Side-chain chemistry of a minibinder against a ribonuclease P protein

How does a small protein cover a surface that is oily in one place and charged in the next? That was the problem posed by the ribonuclease P protein component from a Clostridiales bacterium. The site combined aromatic side chains on a helix, a stretch of beta sheet and several lysines, so a partner had to shield nonpolar surface from water while accommodating the polar groups around it.

The target had this sequence: MKKENRLRKRKQFNWLFKNGHAIHSKGLVLIYIQNKTKNFKVGFSVTKKIGHAVVRNKVKRQLKAIVQKYTDQIINNCTMIFVAKPEILNETFEEMTVEVFGLLNKAKLLKSND

The starting design was a minibinder of 65 residues: PEELIKKLSPLARVMMVRFMKLMDRLENDENMSGFDFDELVVKSDEEEKAFEEFLEYFIEYLMNE

Predicted structure:
């Protein structure tokens, strides 16, 4: 068990570099991987390139709200990170929503209608 | 990934290791859902800049594969 756990940790480190994906839109980069999580994990990164703390916190809240709207539609076996680009500051909430959905769809992270 | 590691400053390499460990924990920890990567990885202003450096190179790596 401990021996297998050490091998698993080393494989997961190399596995992320080999199996992780990044795609982009106008205002976002989506980093994602399909894995064995029971519930999807989502993270947000809005760095100082975007602006001051008030602006960054607003962008984070907007992205969180959008993902929350799609919670029932996102597959469970994935982990994803939305990284904001400076261009996002020129976008409305509706434009951000279209981008997030488009990225989820392009990455095949949405549940099928079947 | 060795070319990416060569480009990173020493502190950015530390950020890379923390990021990778967090990704591994997230896969194995059923009690975690929804999080802020900046808050979990970055402990100081200096680390925030280094994490930004890592992310820029990592994203470029993934997109050019």
């Amino acid at each position: 068990m401990k021996k297998e756990n050490r091998l698993r940790k080393r494989k997961q480190f190399n596995w992320l570099f080999k199996n992780g994906h990044a795609i982009h839109s106008k205002g976002l980069v989506l980093i994602y991987i399909q894995n064995k999580t029971k519930n999807f994990k989502v993270g947000f990164s809005v760095t100082k390139k975007i602006g001051h703390a008030v602006v960054r916190n607003k962008v984070k809240r907007q992205l969180k709200a959008i993902v929350q709207k799609y919670t029932d539609q996102i597959i469970n076996n994935c982990t994803m990170i939305f990284v904001a680009k400076p261009e996002i500051l020129n976008e409305t909430f509706e434009e951000m929503t279209v981008e997030v959905f488009g990225l989820l769809n392009k990455a095949k992270l949405l549940k099928s209608n079947d | 990934p060795e070319e990416l590691i060569k480009k990173l400053s020493p502190l950015a390499r530390v950020m890379m290791v923390r990021f990778m460990k967090l990704m591994d924990r997230l896969e194995n920890d059923e009690n975690m859902s929804g999080f802020d990567f900046d808050e979990l990885v970055v402990k100081s202003d200096e680390e925030e800049k280094a994490f930004e450096e890592f992310l820029e190179y990592f994203i470029e790596y993934l997109m050019n594969e």

The structures and binding effects described here, however believable, were computed and never measured. Each trial made one swap in the current lead, the best design up to that point, and was compared with it.

The first trial, Glu48→Gln in the binder's fourth helix, left the prediction essentially unchanged. The glutamate had rested against the target's Lys48 and formed a salt bridge with it. Glutamine, similar in shape but neutral, kept the contact without the bridge. Elsewhere, binder Met20 lost touch with target Leu16 and Phe17, and binder Asp24 lost a hydrogen bond to target Gln12. The charge pair seemed dispensable, but removing it offered no gain, and the starting design stayed.

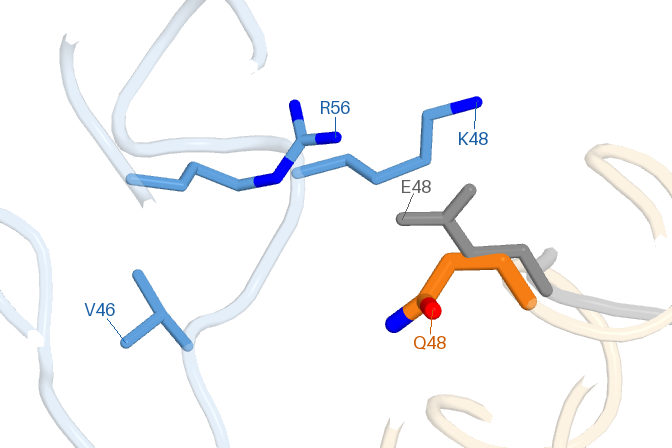
Glu48→Gln, with the old side chain in gray, the new one in orange, and target Val46, Lys48 and Arg56 in blue. Only one of the repeated predictions is pictured each time, with dashes for its possible hydrogen bonds; the text goes by what most predictions agree on, which may be fewer bonds.

Glu52→Asp, a turn further along that helix, scored level with the current lead. The glutamate had hydrogen-bonded to target Thr47 and lain against both Thr47 and Lys49. Aspartate, one carbon shorter and equally negative, did the same, which probably explained the tie. The swap was not kept.

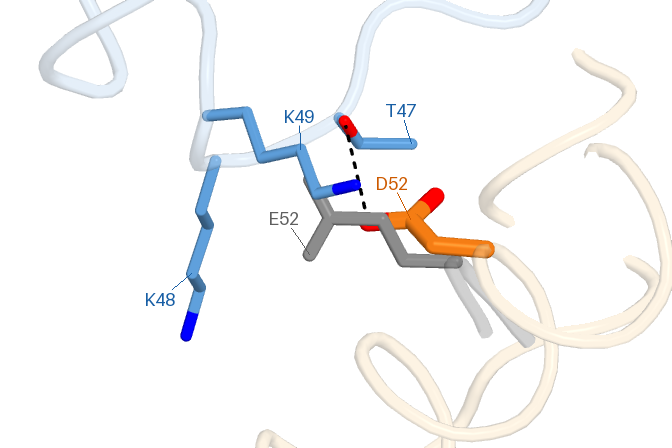
Glu52→Asp beside target Thr47, Lys48 and Lys49.

With Glu52→Lys, the predicted effect was strongly negative. Where glutamate had engaged target Thr47 and Lys49, there were no new contacts to inspect, because the binder could not be placed reliably. A reasonable inference was electrostatic repulsion, since this swap put a positive charge next to the target's Lys48 and Lys49, where either acid had been accepted.

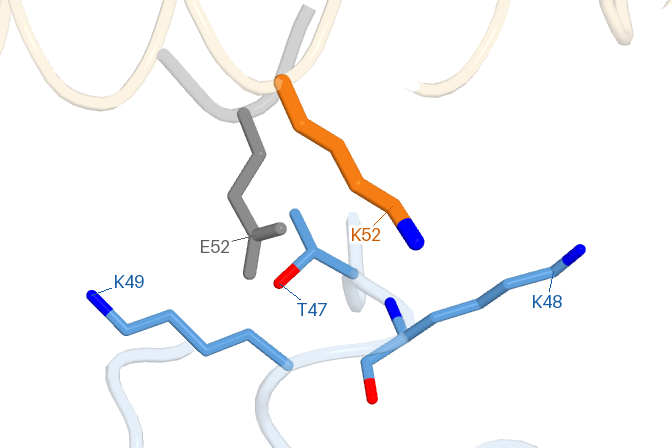
Glu52→Lys with the target's Thr47, Lys48 and Lys49.

Ser33→Glu, in a binder loop, came out about even. Serine had only grazed target Phe40. The longer glutamate also brushed Val42 and Thr71 without taking hold of either, and the hydrogen bond from binder Asp24 to target Gln12 disappeared. The added charge apparently found no partner, and serine remained.

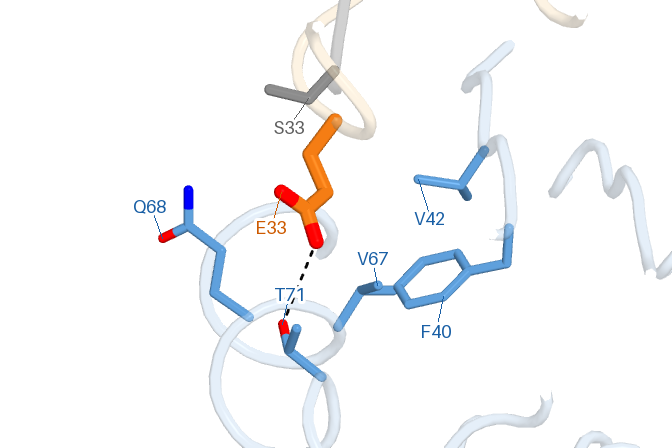
Ser33→Glu, with the old binder laid onto the new pose, near target Phe40, Val42 and Thr71.

Leu55→Tyr, in the fourth helix, scored far below the current lead. Leucine had made just a glancing contact with target Ser45, yet the tyrosine variant yielded no trustworthy arrangement of the complex. So light a contact could not explain so large a loss. Perhaps the rigid ring and its hydroxyl did not fit the space that leucine occupied.

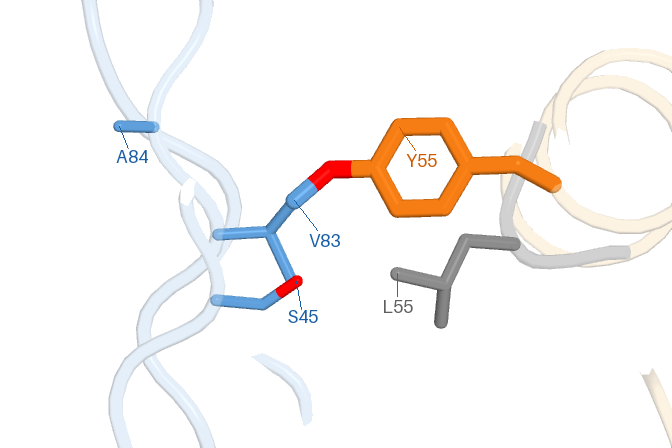
Leu55→Tyr alongside target Ser45, Val83 and Ala84.

The modelled interface deteriorated with Leu62→Ser, near the end of the same helix. Leucine had nestled against target Gly20, His21 and Ala22, which the small, polar serine scarcely reached. The whole binder shifted. Its Met20, Met23 and Leu55 picked up contacts with target Gln12, Ile33 and Ile31, respectively, but its Met20 left target Phe17, its Ile59 left target Ile31, and its Leu26 lost a backbone hydrogen bond to target Lys41. The leucine's nonpolar bulk seemed to help seat the binder, and it was retained.

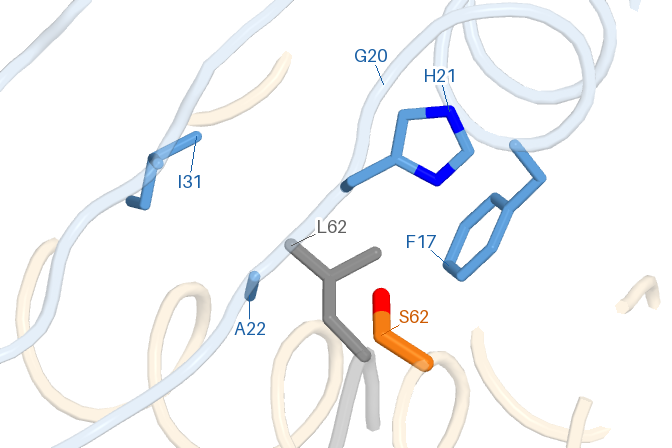
Leu62→Ser among target Phe17, Gly20, His21, Ala22 and Ile31.

Next door, Met63→Asn had a neutral predicted effect. Methionine had leaned on target Ala22 and His24, whereas asparagine made a hydrogen bond to His24. Binder Glu27 also gained a contact with target Trp15. The new interactions may have offset the lost nonpolar contact, and the current lead stood.

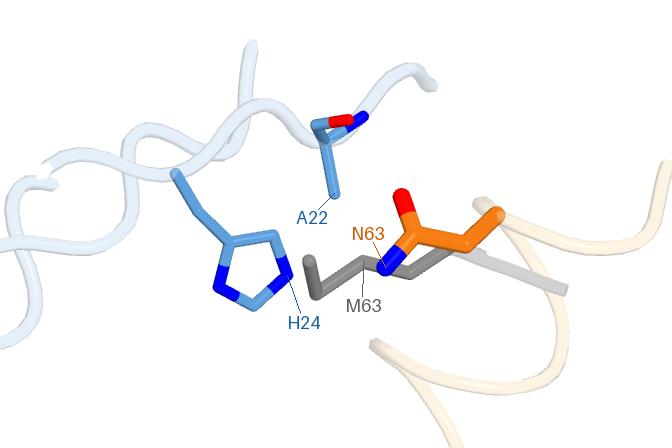
Met63→Asn next to target Ala22 and His24.

Glu65→Gln, at the binder's C-terminus, came out ahead in the prediction. The glutamate had found no lasting partner on the target, but glutamine formed hydrogen bonds to the backbone of target Phe17 and Gly20. An amide can donate hydrogen bonds to backbone carbonyls, which a charged carboxylate cannot do, and the end of a helix often leaves such carbonyls available. That was the likely source of the gain. This variant became the current lead.

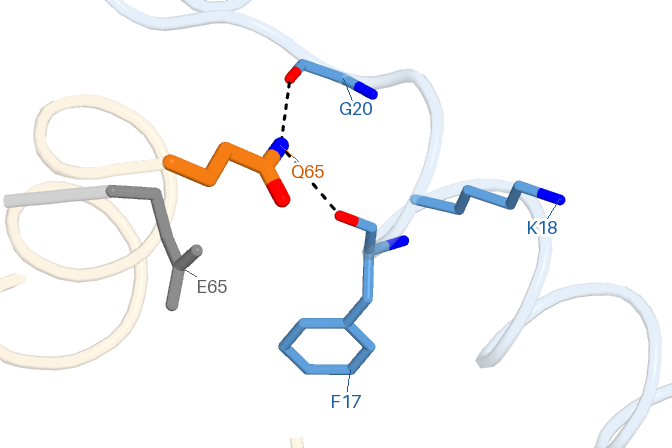
Glu65→Gln with target Phe17, Lys18 and Gly20.

On that background, Asn28→Glu in the second helix made no appreciable difference to the prediction. Neither side chain engaged the target consistently, as might be expected of a position facing solvent. A backbone hydrogen bond appeared between binder Met32 and target Lys41, but it brought no evident advantage, and the swap was set aside.

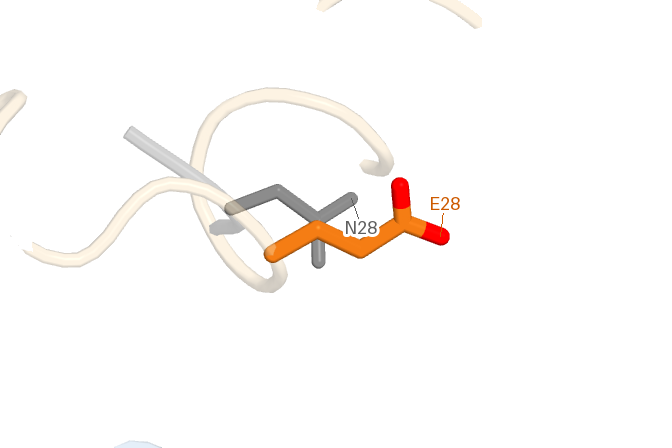
Asn28→Glu, with no target residue near enough to be drawn.

Val17→Ile, also in the second helix, tied with the current lead. Both residues are branched and nonpolar, and neither kept up a contact with the target. The extra carbon presumably buried nothing useful, so valine stayed.

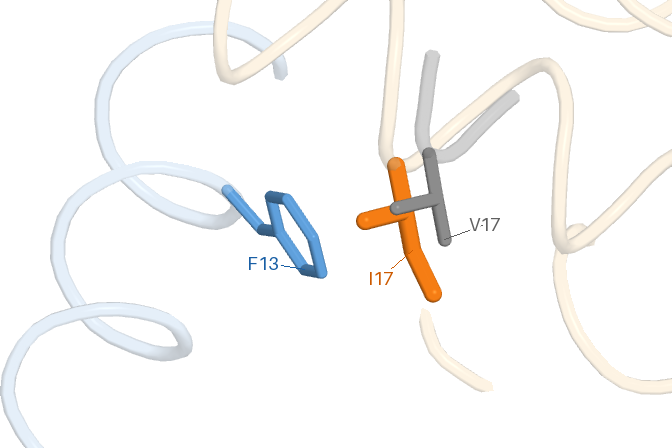
Val17→Ile shown with the target's Phe13.

Leu62→Met was expected to reduce affinity. Methionine preserved leucine's contacts with target Gly20, His21 and Ala22 and even added Phe17, so the contacts alone did not account for the decline. Taken with the serine result, it suggested that this position needed leucine's branched shape as well as its nonpolar bulk. A flexible methionine can touch more neighbours while fitting them less snugly.

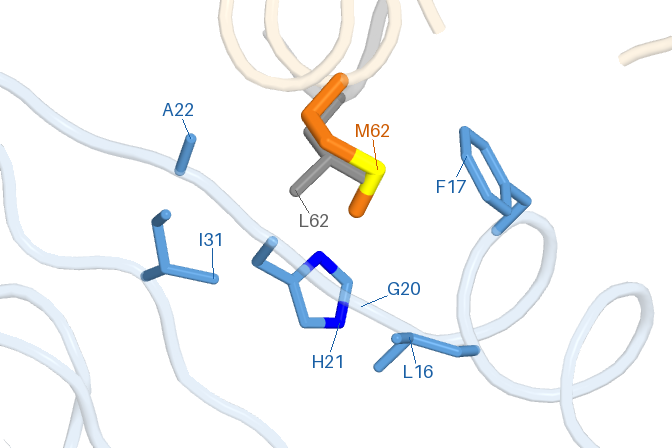
Leu62→Met amid target Leu16, Phe17, Gly20, His21, Ala22 and Ile31.

Glu52→Asp, now tried in the design carrying Gln65, again scored about the same as the current lead. This time the aspartate only skimmed target Thr47 and Lys49, giving up the glutamate's closer contacts and its hydrogen bond to Thr47. Because that cost nothing apparent, while lysine had fared so poorly, charge probably mattered more here than the particular hydrogen bond. Glutamate was left in place.

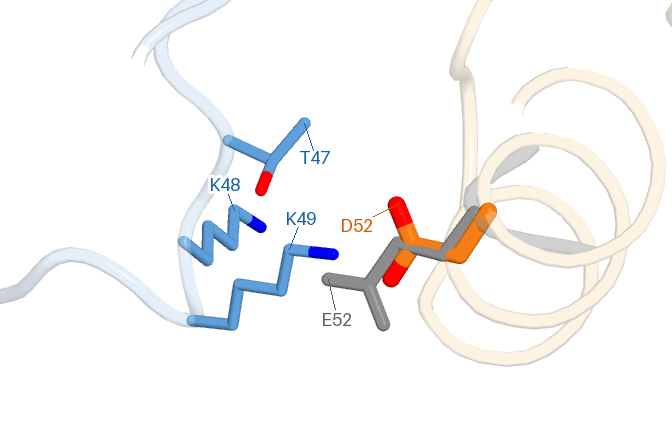
Glu52→Asp near Thr47, Lys48 and Lys49 of the target.

For Leu26→Val, late in the second helix, the predicted effect was positive. In the current lead, leucine had touched target Lys41 without the backbone hydrogen bond seen in the starting design. Valine made both the contact and the bond. Nearby, the backbone of binder Met32 bonded to Lys41, binder Ser33 paired backbone to backbone with target Val42, and binder Phe35 settled against Lys41. The shorter side chain may have let this stretch of the binder draw closer to the target's strand. Val26 was carried forward with Gln65.

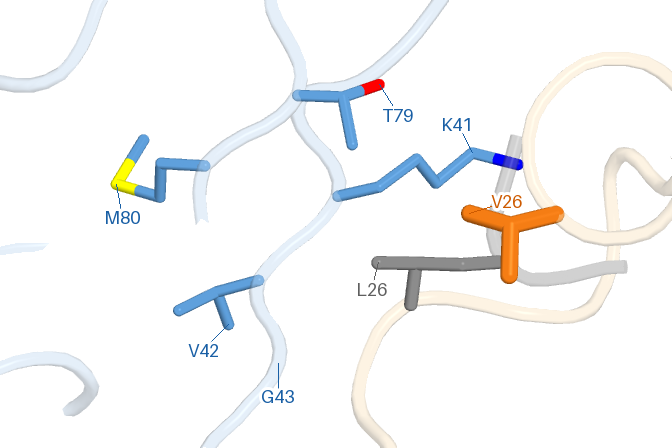
Leu26→Val with target Lys41, Val42, Gly43, Thr79 and Met80.

With Phe37→Val, in the third helix, the modelled interface improved. Phenylalanine had lain against target Gly43 and Ile81 while its backbone hydrogen-bonded to that of target Phe44. Valine kept all of this and added close contacts with Phe44 and Ser45, and binder Phe35 now reached Ile81 too. The smaller residue thus touched more of the sheet, plausibly because the bulky ring had held the two surfaces apart. Val37 joined the current lead.

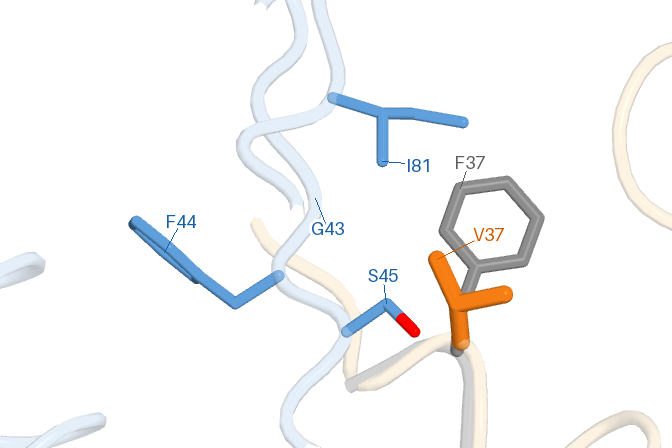
Phe37→Val against target Gly43, Phe44, Ser45 and Ile81.

Phe51→Glu, in the fourth helix, came out far behind in the prediction. The phenylalanine had been in only faint contact with target Ser45, and glutamate made no persistent contact at all. The losses showed up elsewhere: binder Asp38 gave up both its hydrogen bond and its close fit to Ser45, and binder Met32 lost its backbone bond to target Lys41. The ring probably supported the binder's own nonpolar core, and through it the residues facing the target, a job for which a charged side chain is poorly suited.

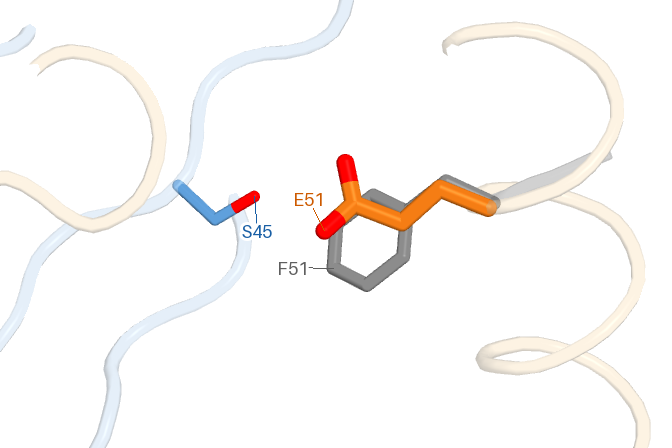
Phe51→Glu and the target's Ser45.

Ile59→Thr, further along that helix, was expected to leave affinity about where it was. Threonine, branched like isoleucine but smaller and more polar, maintained the contacts with target Val29 and Ile31, and binder Glu27 gained one with target Asn35. The similar shape seemed sufficient for this patch, although it did not displace isoleucine from the current lead.

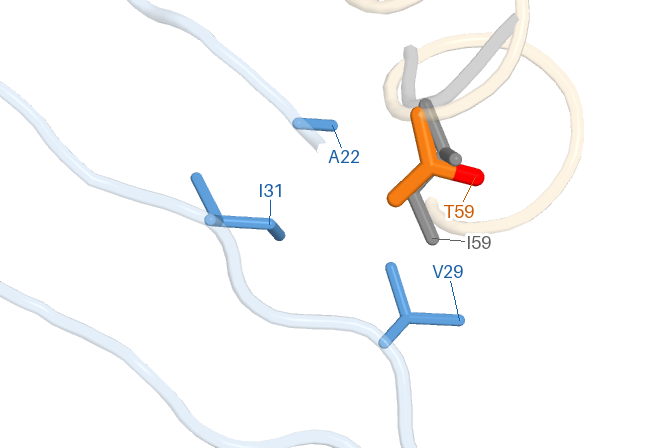
Ile59→Thr beside target Ala22, Val29 and Ile31.

Met20→Phe, in the second helix, scored on a par with the current lead. The ring covered the same target residues as methionine had, Phe13, Leu16 and Phe17. Around it, binder Met23 gained a contact with target Thr79, and binder Glu30 a salt bridge with target Lys38. However, binder Lys21 came near the like charge of target Lys9, and binder Ile5 and Phe58 parted from target Phe13 and Leu16, respectively. These changes may have cancelled out, and methionine was kept.

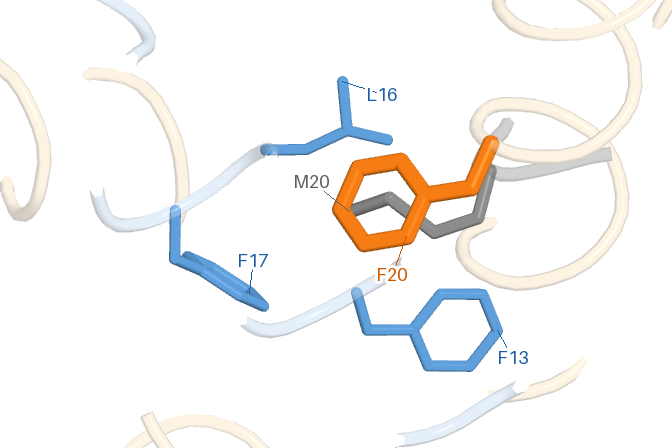
Met20→Phe with target Phe13, Leu16 and Phe17.

The best design overall was Leu26→Val/Phe37→Val/Glu65→Gln, which scored far above the starting design and had a confidently predicted interface.

Its sequence was: PEELIKKLSPLARVMMVRFMKLMDRVENDENMSGFDVDELVVKSDEEEKAFEEFLEYFIEYLMNQ

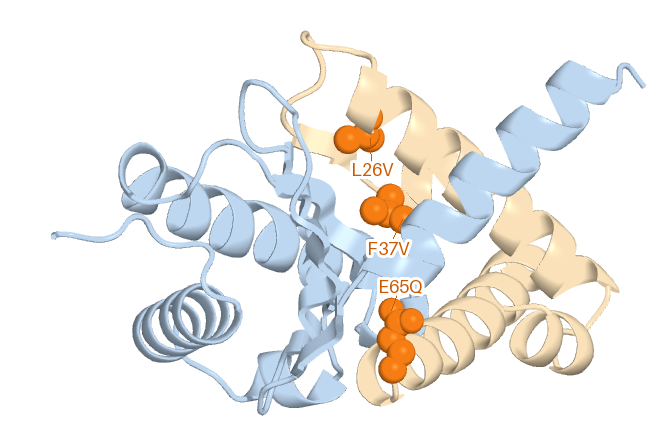
The whole final complex, with the target in pale blue, the binder in pale orange and the side chains of Leu26→Val/Phe37→Val/Glu65→Gln as orange spheres.

What, then, did this target want from a binder? The predictions favored a nonpolar face over its Phe13, Leu16, Phe17, Val29, Ile31 and Ile81, supplied by binder residues including Phe19, Met20, Met23, Phe58 and Ile59. That face tolerated phenylalanine at position 20 and threonine at 59. Binder position 62, over target Gly20 to Ala22, was more selective, preferring leucine to both serine and methionine.

The predictions also favored hydrogen bonds involving the backbone. Compact valines at binder positions 26 and 37 went with a closer fit along the target strand from Lys41 to Ser45, where binder Ser33, Phe35 and Val37 paired with the main chain and Asp38 bonded to Ser45. At position 65, an amide able to donate to the target's backbone was preferred to an acid. Beside the target's Lys48 and Lys49, either acid served at binder position 52, while the charge at binder position 48 was optional.

The changes most strongly disfavored were a positive charge at binder position 52, a bulky tyrosine at 55 and an acid in place of Phe51. Leu55 and Phe51 hardly met the target, yet the predictions favored leaving both as they were, probably because they supported the surface that did.